# Fitting a helical minibinder to thioredoxin

This site on thioredoxin from an Omnitrophica bacterium poses a mixed chemical problem. Tryptophan, methionine and isoleucine lie among serines, a glutamate and exposed backbone. Covering nonpolar atoms is generally favorable, but polar groups that lose their water need new partners.

Target sequence: MVKEVTPQNFKEEVLEHQGPVLVDFYASWCNPCKKVAEIIEKVASQLNNIKIVKVNIEEASELASRYMVMSIPALILFKEGKPQEKIVGLVSEREILRMVSRHS

Starting binder, 69 residues: RPDLSSPRAKRIRREFQRYIYEYEKKKGGKVNDKDLLYVYLKFHHSLDSPEDKEIAEQIYKVFLEELNQ

Predicted complex (target, then binder):
């Protein structure tokens, strides 16, 4: 299960994590977000070299603002506390794996 | 950059303002910058065409600049 992260623990879980962190920004009313979430769960179950978390922007609009999330679903890969790459919209498993590979 | 004076852009502006109004009614107060982003994301998601979505983003930026005055 991909862990929910909130504004209260985002620093610890994402910014201070040693290694890459993939963050899935979503909302409950966003149906394409549900498809991306299914793909992310599959990727998380198959890889153990990347931390994957999700953020509900309904309860974390300040994080969406901070990282300039202008559309959902959005995936942001963080490394060493900094955003490295962003993908917006419905994306395939292959696209996610390629992004992870670029930053491994 | 889309033409924000067009009839299409004016319609999208009115629709976005309606989303903001409904949010403020439920909140019981005016939107701040974080509220505006959230309402924008919800409004943006409701639109069907890429062109309308682009117009909405530009209107959001105008509203954000006005809010930050």
């Amino acid at each position: 299960m991909v862990k929910e992260v909130t504004p209260q623990n985002f620093k610890e879980e994402v910014l201070e994590h040693q290694g890459p962190v993939l963050v899935d920004f979503y909302a409950s009313w966003c149906n394409p977000c549900k498809k991306v979430a299914e793909i992310i769960e599959k990727v998380a179950s198959q890889l153990n070299n990347i931390k994957i978390v999700k953020v509900n922007i309904e309860e974390a609009s300040e994080l969406a603002s901070r990282y300039m999330v202008m559309s959902i679903p959005a995936l942001i890969l963080f490394k060493e506390g900094k955003p490295q790459e962003k993908i917006v919209g419905l994306v395939s498993e292959r696209e996610i794996l390629r992004m992870v590979s670029r930053h491994s | 950059r889309p033409d924000l004076s067009s009839p299409r852009a004016k319609r999208i502006r009115r629709e976005f303002q309606r989303y903001i109004y409904e949010y403020e009614k439920k909140k019981g107060g005016k939107v701040n910058d974080k509220d505006l982003l959230y309402v924008y994301l919800k409004f943006h998601h409701s639109l069907d065409s890429p062109e309308d979505k682009e117009i909405a983003e530009q209107i959001y930026k105008v509203f954000l600049e006005e809010l930050n005055q």

All structures and binding outcomes here are computed predictions, not experimental measurements. Each round edits the best design so far, called the reference.

## Round 1: L41E+H45Q

On binder helix 2, L41 rests against target I57, M70 and S71, and H45 against W29, C30 and P32. Is L41E+H45Q predicted to improve on the reference?

Prediction: No, it is a large step backward, with no reliable placement on the target. Burying a charge at position 41 is a plausible cause, though neither edit is tested alone.

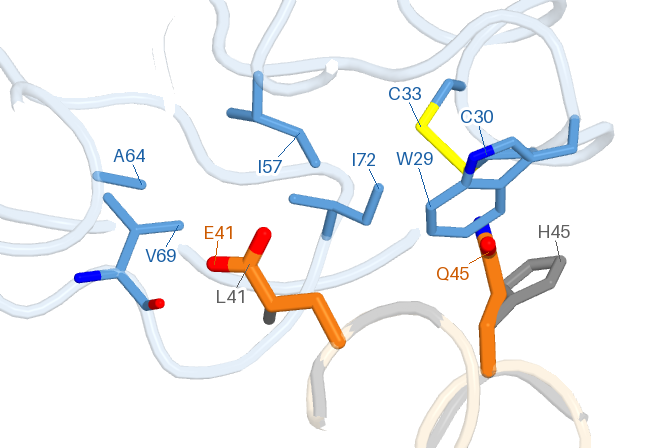
L41E+H45Q overlaid on the earlier pose, with old side chains gray, new ones orange, and target residues including W29, C30 and I57 blue. These views use one predicted model apiece and draw its polar contacts as dashes; the text follows the consensus of the predictions, so the two can differ.

## Round 2: L37A+Y38R+L41K+K42H

Along helix 2, L37 touches target A64 and S65, while Y38 hydrogen-bonds to W29 and contacts I57 and E58. Binder L41 meets I57, M70 and S71, and binder K42 meets W29. How does this variant bind compared with the reference?

Prediction: It is expected to bind far more weakly, and its position is uncertain. Shrinking one nonpolar side chain and charging others probably undermines the helix's contact face.

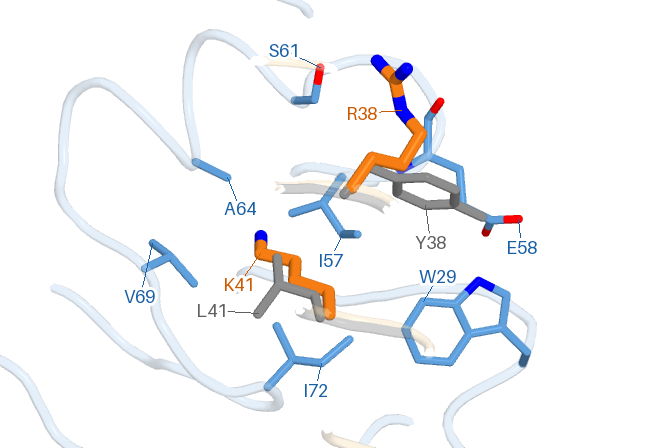
L41K and Y38R overlaid on the earlier pose, near target W29, I57 and E58.

## Round 3: K34M+Y38F

K34 on helix 2 touches target E62, and binder Y38 lies against W29, I57 and E58, hydrogen-bonding to W29. Does K34M+Y38F make binding better?

Prediction: No, modelled binding is much worse, and no dependable complex emerges. Losing the positive charge near E62, the tyrosine hydroxyl, or both could be responsible.

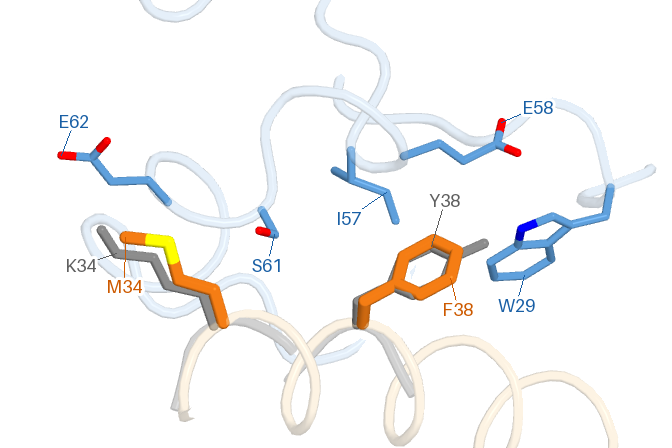
K34M+Y38F beside target W29, I57, E58 and E62.

## Round 4: H44D

H44 on helix 2 only grazes target M70 and S71. How does H44D change affinity?

Prediction: It probably lowers it. D44 just brushes S71, and binder K34 gains contact with target S61. The carboxylate may lose water without adequate compensation, but such light contacts explain little.

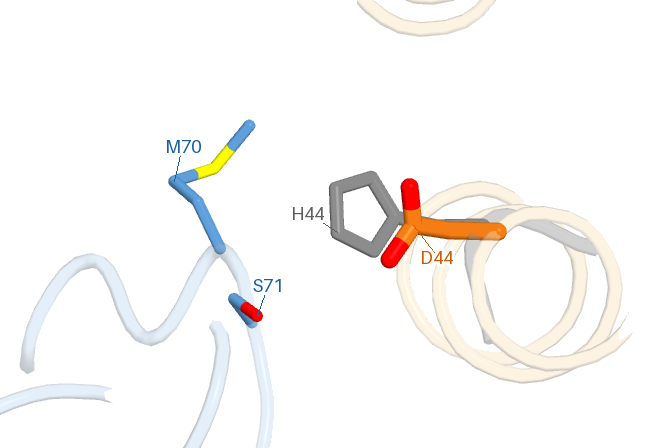
H44D beside target M70 and S71.

## Round 5: K34R

Binder K34 lies against target E62. Is K34R predicted to be an improvement?

Prediction: No, the two are roughly equal, and the starting design remains the reference. R34 keeps the contact and forms a salt bridge with E62. Either positive side chain seems to serve, perhaps because water competes for the charges.

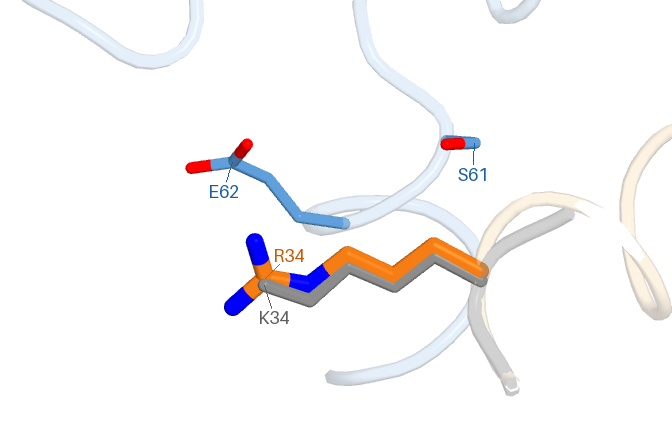
K34R beside target S61 and E62.

## Round 6: H45N

Binder H45 sits against target W29, C30 and P32. How does the H45N variant bind compared with the reference?

Prediction: It is expected to bind more tightly and becomes the reference. N45 retains W29 and C30 but no longer reaches P32. A smaller polar side chain may fit this corner more comfortably than a ring.

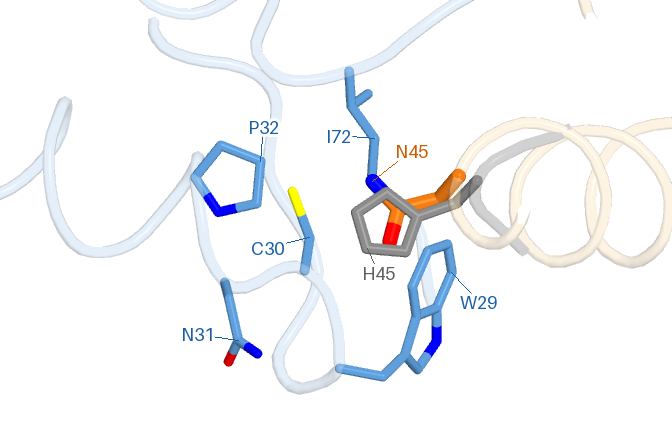
H45N beside target W29, C30 and P32.

## Round 7: K42R

Binder K42 leans on target W29. Does K42R improve binding?

Prediction: No, computed binding is worse. R42 still touches W29 and keeps the positive charge, so the contacts leave the decline unexplained.

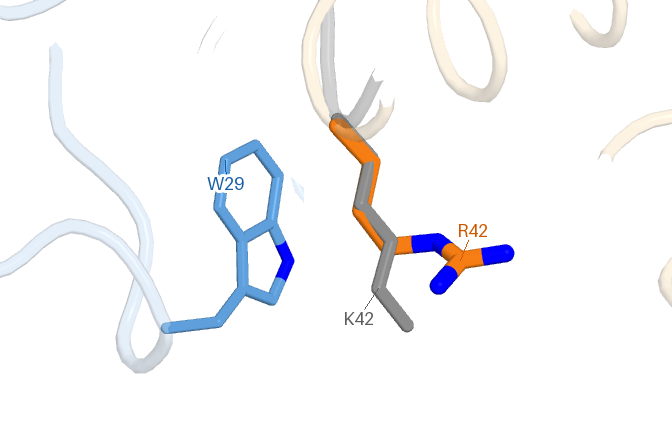
K42R beside target W29.

## Round 8: S5N+L37Y

S5, in a binder loop, has no lasting target contact, while L37 touches target A64 and S65. How does S5N+L37Y change affinity?

Prediction: It probably raises it greatly, and both edits carry forward. Y37 lies against S61, A64 and S65 and hydrogen-bonds to the backbone of A64, S65 and V69. Binder E57 gains target M70, while binder L41 loses S71. Since N5 still makes no steady contact, tyrosine's combination of ring and hydroxyl is the likelier cause, although it is not tested alone.

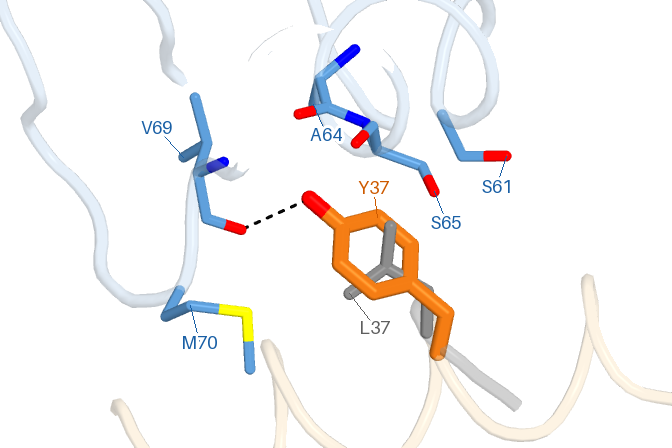
L37Y beside target S61, A64, S65 and V69.

## Round 9: H44D

In the current reference, binder H44 rests against target S71. Is H44D predicted to be an improvement in this setting?

Prediction: No, it is a large step backward. D44 keeps the contact and adds a hydrogen bond to S71, so the contacts alone do not explain the loss. The bond may not repay the cost of partly burying a charge.

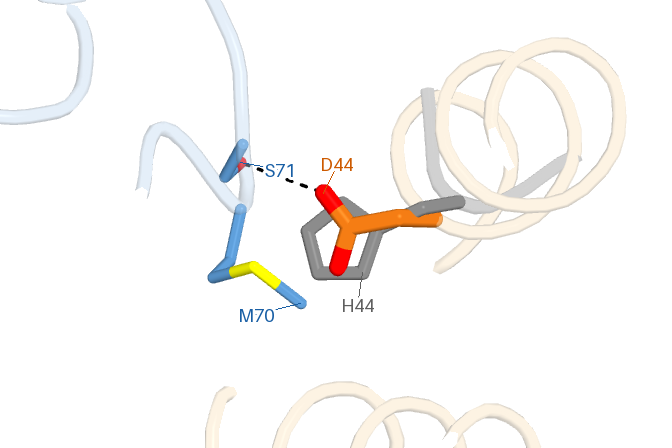
H44D with target M70 and S71.

## Round 10: Y37W+Y60L

Binder Y37 covers target S61, A64 and S65 and bonds to nearby backbone. Y60, on helix 3, touches target M70. How does Y37W+Y60L bind compared with the reference?

Prediction: It is expected to bind about equally and is not kept. W37 contacts A64, S65, M68 and M70 and bonds to the V69 backbone, while L60 only skims M70. The backbone of binder K34 bonds to S61, L41 regains S71, and N45 loses C30. Gains and losses may cancel.

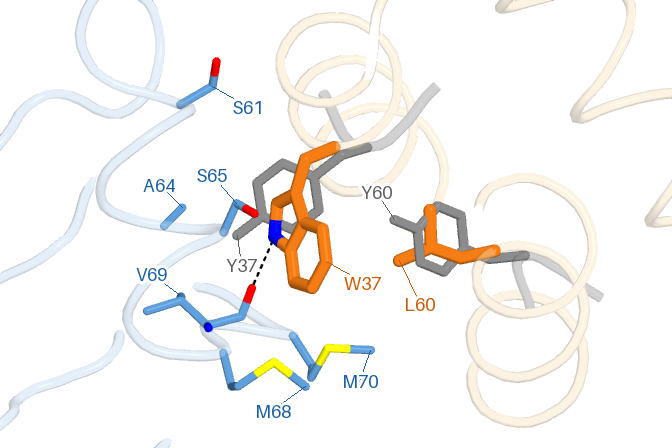
Y37W+Y60L beside target A64, S65, M68, V69 and M70.

## Round 11: K34T+Y40I+N45F+E57F

On helix 2, K34 now forms a salt bridge with target E62, Y40 touches M70 and bonds to its backbone, and N45 meets W29 and C30. E57 on helix 3 also touches M70. Do these edits improve binding?

Prediction: No, modelled binding is far worse, with no trustworthy arrangement of the complex. Lost polar interactions and crowding at position 45 are possible causes that this round cannot separate.

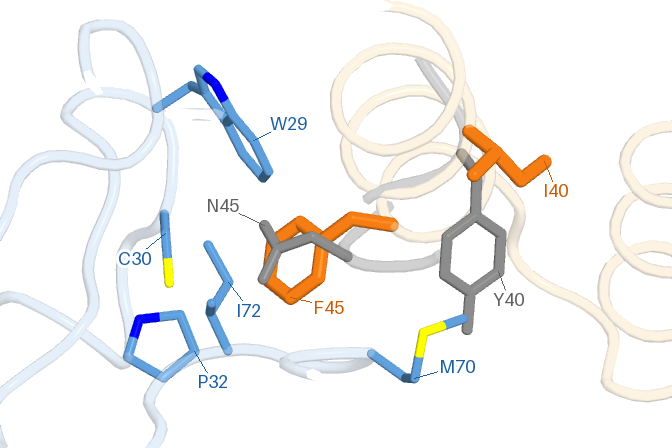
N45F and Y40I beside target W29, C30, P32 and M70.

## Round 12: Y37E+Y40F+L41Y+H44P

Binder Y37 bonds to the target backbone at A64, S65 and V69, and Y40 at M70. Binder L41 touches I57 and M70, and H44 touches S71. How do these edits change affinity?

Prediction: They probably lower it sharply, and the binder cannot be placed reliably. Proline may disrupt helix 2, a ring may crowd position 41, and the hydroxyls at positions 37 and 40 are gone.

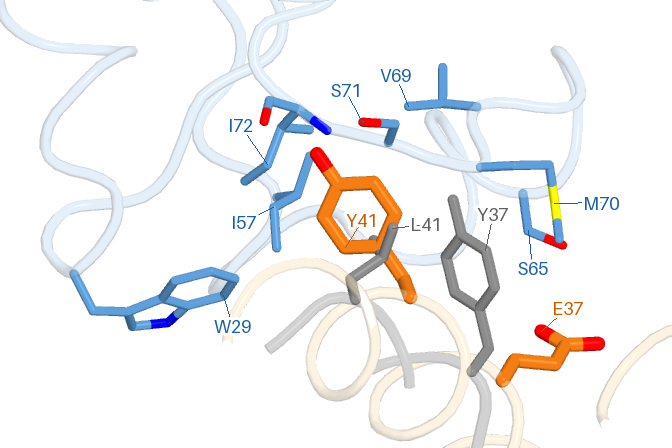
Y37E and L41Y overlaid on the earlier pose, near target I57, S65, V69 and M70.

## Round 13: F16L+Y38L+H44D+S49D

Binder F16, on helix 1, and S49, in a loop, make no lasting target contact. Y38 touches target W29, I57 and E58 and bonds to W29, while H44 touches S71. Is this variant predicted to be an improvement?

Prediction: Yes, it is an improvement, and all four edits carry forward. L38 fits against I57 and S61, D44 bonds to S71, and L16 and D49 stay off the interface. Binder K34 gains S61, while Y37 loses its bond to A64.

H44D alone is unfavorable in rounds 4 and 9, so the accompanying edits may outweigh it or change its surroundings. No single edit can take the credit.

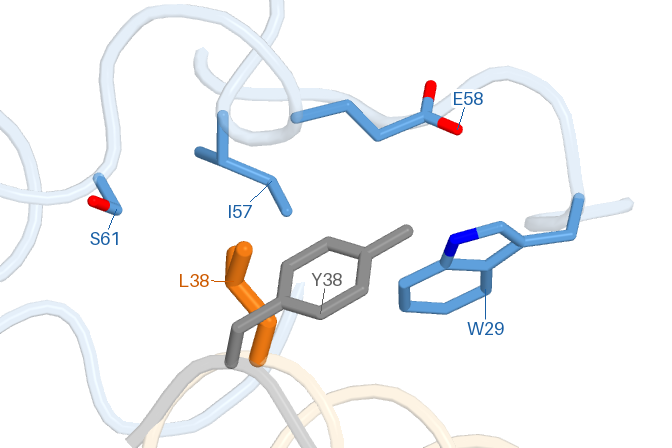
Y38L beside target W29, I57, E58 and S61.

## Round 14: K42M+N45M+K53H+E57W

Binder K42 touches target W29, and N45 touches W29 and C30. On helix 3, K53 grazes target S71 and E57 meets M70. How does this variant bind compared with the reference?

Prediction: It is expected to bind far more weakly. M42 and H53 keep the old contacts, while M45 adds P32 and W57 adds M68. Binder K34 bonds to the E58 backbone, L41 trades M70 for W29 and S71, L38 loses S61, and Y37 loses its S65 bond. Added bulk may shift helix 2 out of its favored position.

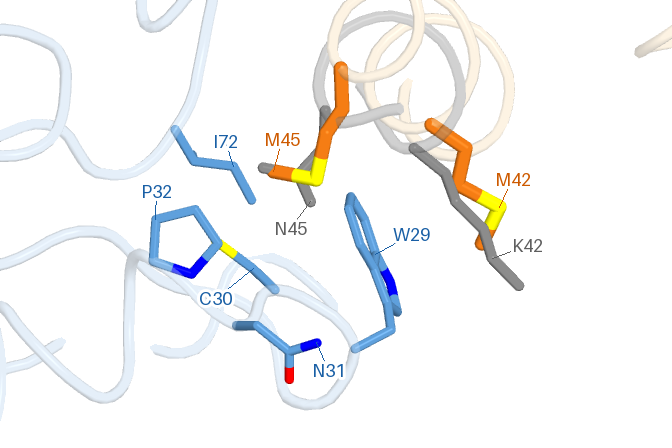
N45M and K42M beside target W29, C30 and P32.

## Round 15: Y37T+Y40L

Binder Y37 covers target S61, A64 and S65 and bonds to the S65 and V69 backbone. Y40 touches M70 and bonds to its backbone. Does Y37T+Y40L improve binding?

Prediction: No, computed binding is much worse. T37 touches only S65, L40 has no lasting contact, and binder E57 loses M70. New contacts from binder K34, L38 and L41 apparently cannot replace the tyrosines' reach and hydrogen bonds.

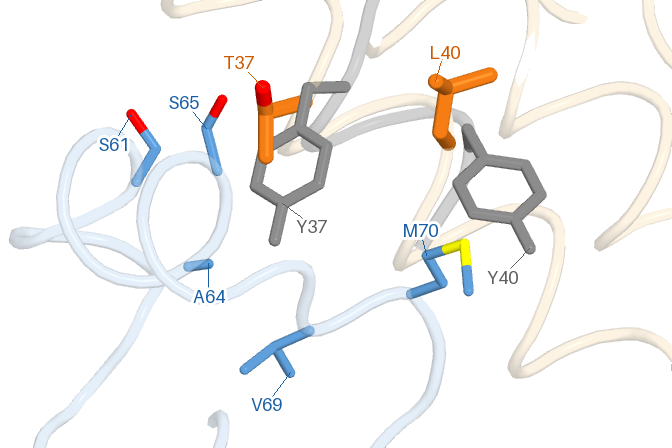
Y37T+Y40L beside target S65, V69 and M70.

## Round 16: K53T

Binder K53 makes only glancing contact with target S71. How does K53T change affinity?

Prediction: It probably lowers it. T53 has no steady contact, although binder K34 gains a salt bridge with E62. The contacts say little here; threonine may suit helix 3 poorly, or the lost charge may matter.

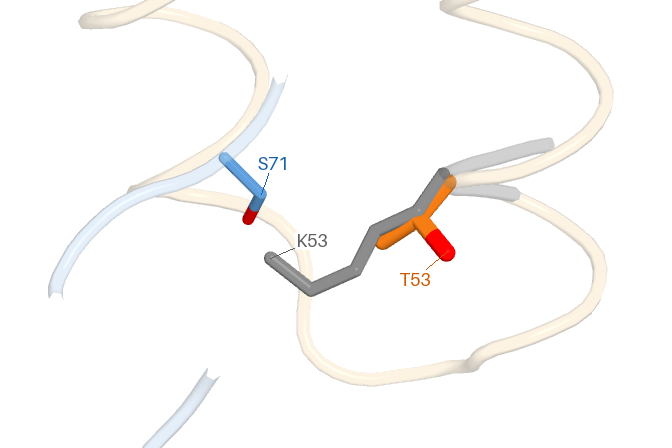
K53T beside target S71.

## Round 17: L41V+E57D

Binder L41 sits against target I57 and M70, and binder E57 also touches M70. Is L41V+E57D predicted to be an improvement?

Prediction: No, it is a step backward. V41 adds W29 and I72, while D57 loses contact. Binder Y37 gains packing against V69 and M70 but loses its S65 bond, Y40 loses its M70 bond, and N45 loses C30. The shorter side chains may reseat the binder at the expense of hydrogen bonding.

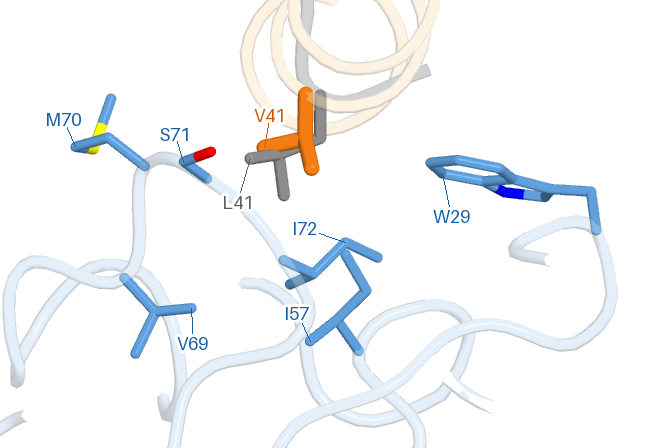
L41V beside target W29, I57, M70 and I72.

## Round 18: N45L

Binder N45 rests against target W29 and C30. How does the N45L variant bind compared with the reference?

Prediction: It is expected to bind more weakly. L45 adds P32 and binder L41 gains S71, but Y37 loses its S65 bond. Histidine and methionine at position 45 also reach P32 in less favored designs, suggesting that a compact polar residue fits better.

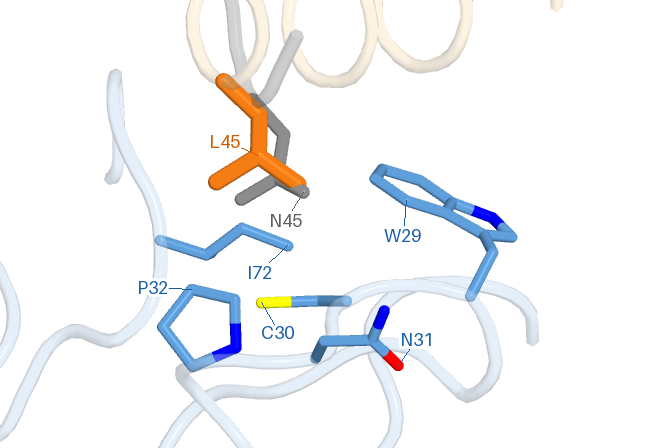
N45L beside target W29, C30 and P32.

## What this target wants from a binder

The best design comes from round 13 and carries S5N+F16L+L37Y+Y38L+H44D+H45N+S49D. It is predicted to bind far better than the start, with a confidently modelled interface.

Final sequence: RPDLNSPRAKRIRRELQRYIYEYEKKKGGKVNDKDLYLVYLKFDNSLDDPEDKEIAEQIYKVFLEELNQ

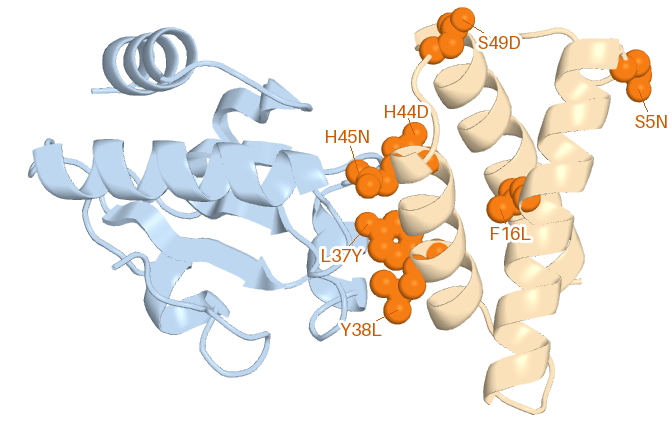
The final complex, with the target pale blue, the binder pale orange and side chains that differ from the start as orange spheres.

The predictions favor an interface carried by binder helix 2, with aromatic side chains that hydrogen-bond to the target backbone: Y37 to S65 and V69, and Y40 to M70. Tryptophan at 37 appears tolerated, at least alongside Y60L. Leucines at 38 and 41 cover target I57, while binder L41, E57 and Y60 join Y40 around M70.

Elsewhere on the binder, they favor lysine or arginine at 34, lysine at 42 against target W29, a small polar asparagine at 45, and lysine over threonine at 53. Aspartate at 44 bonds to target S71 but is accepted only in company with other edits.

The predictions argue against bulk at 45, and against combinations that put charge at 41, remove the rings at 37 and 40, or shorten 41 and 57. They tend to favor preserving the hydrogen bonds to the target backbone over simply touching more of its surface.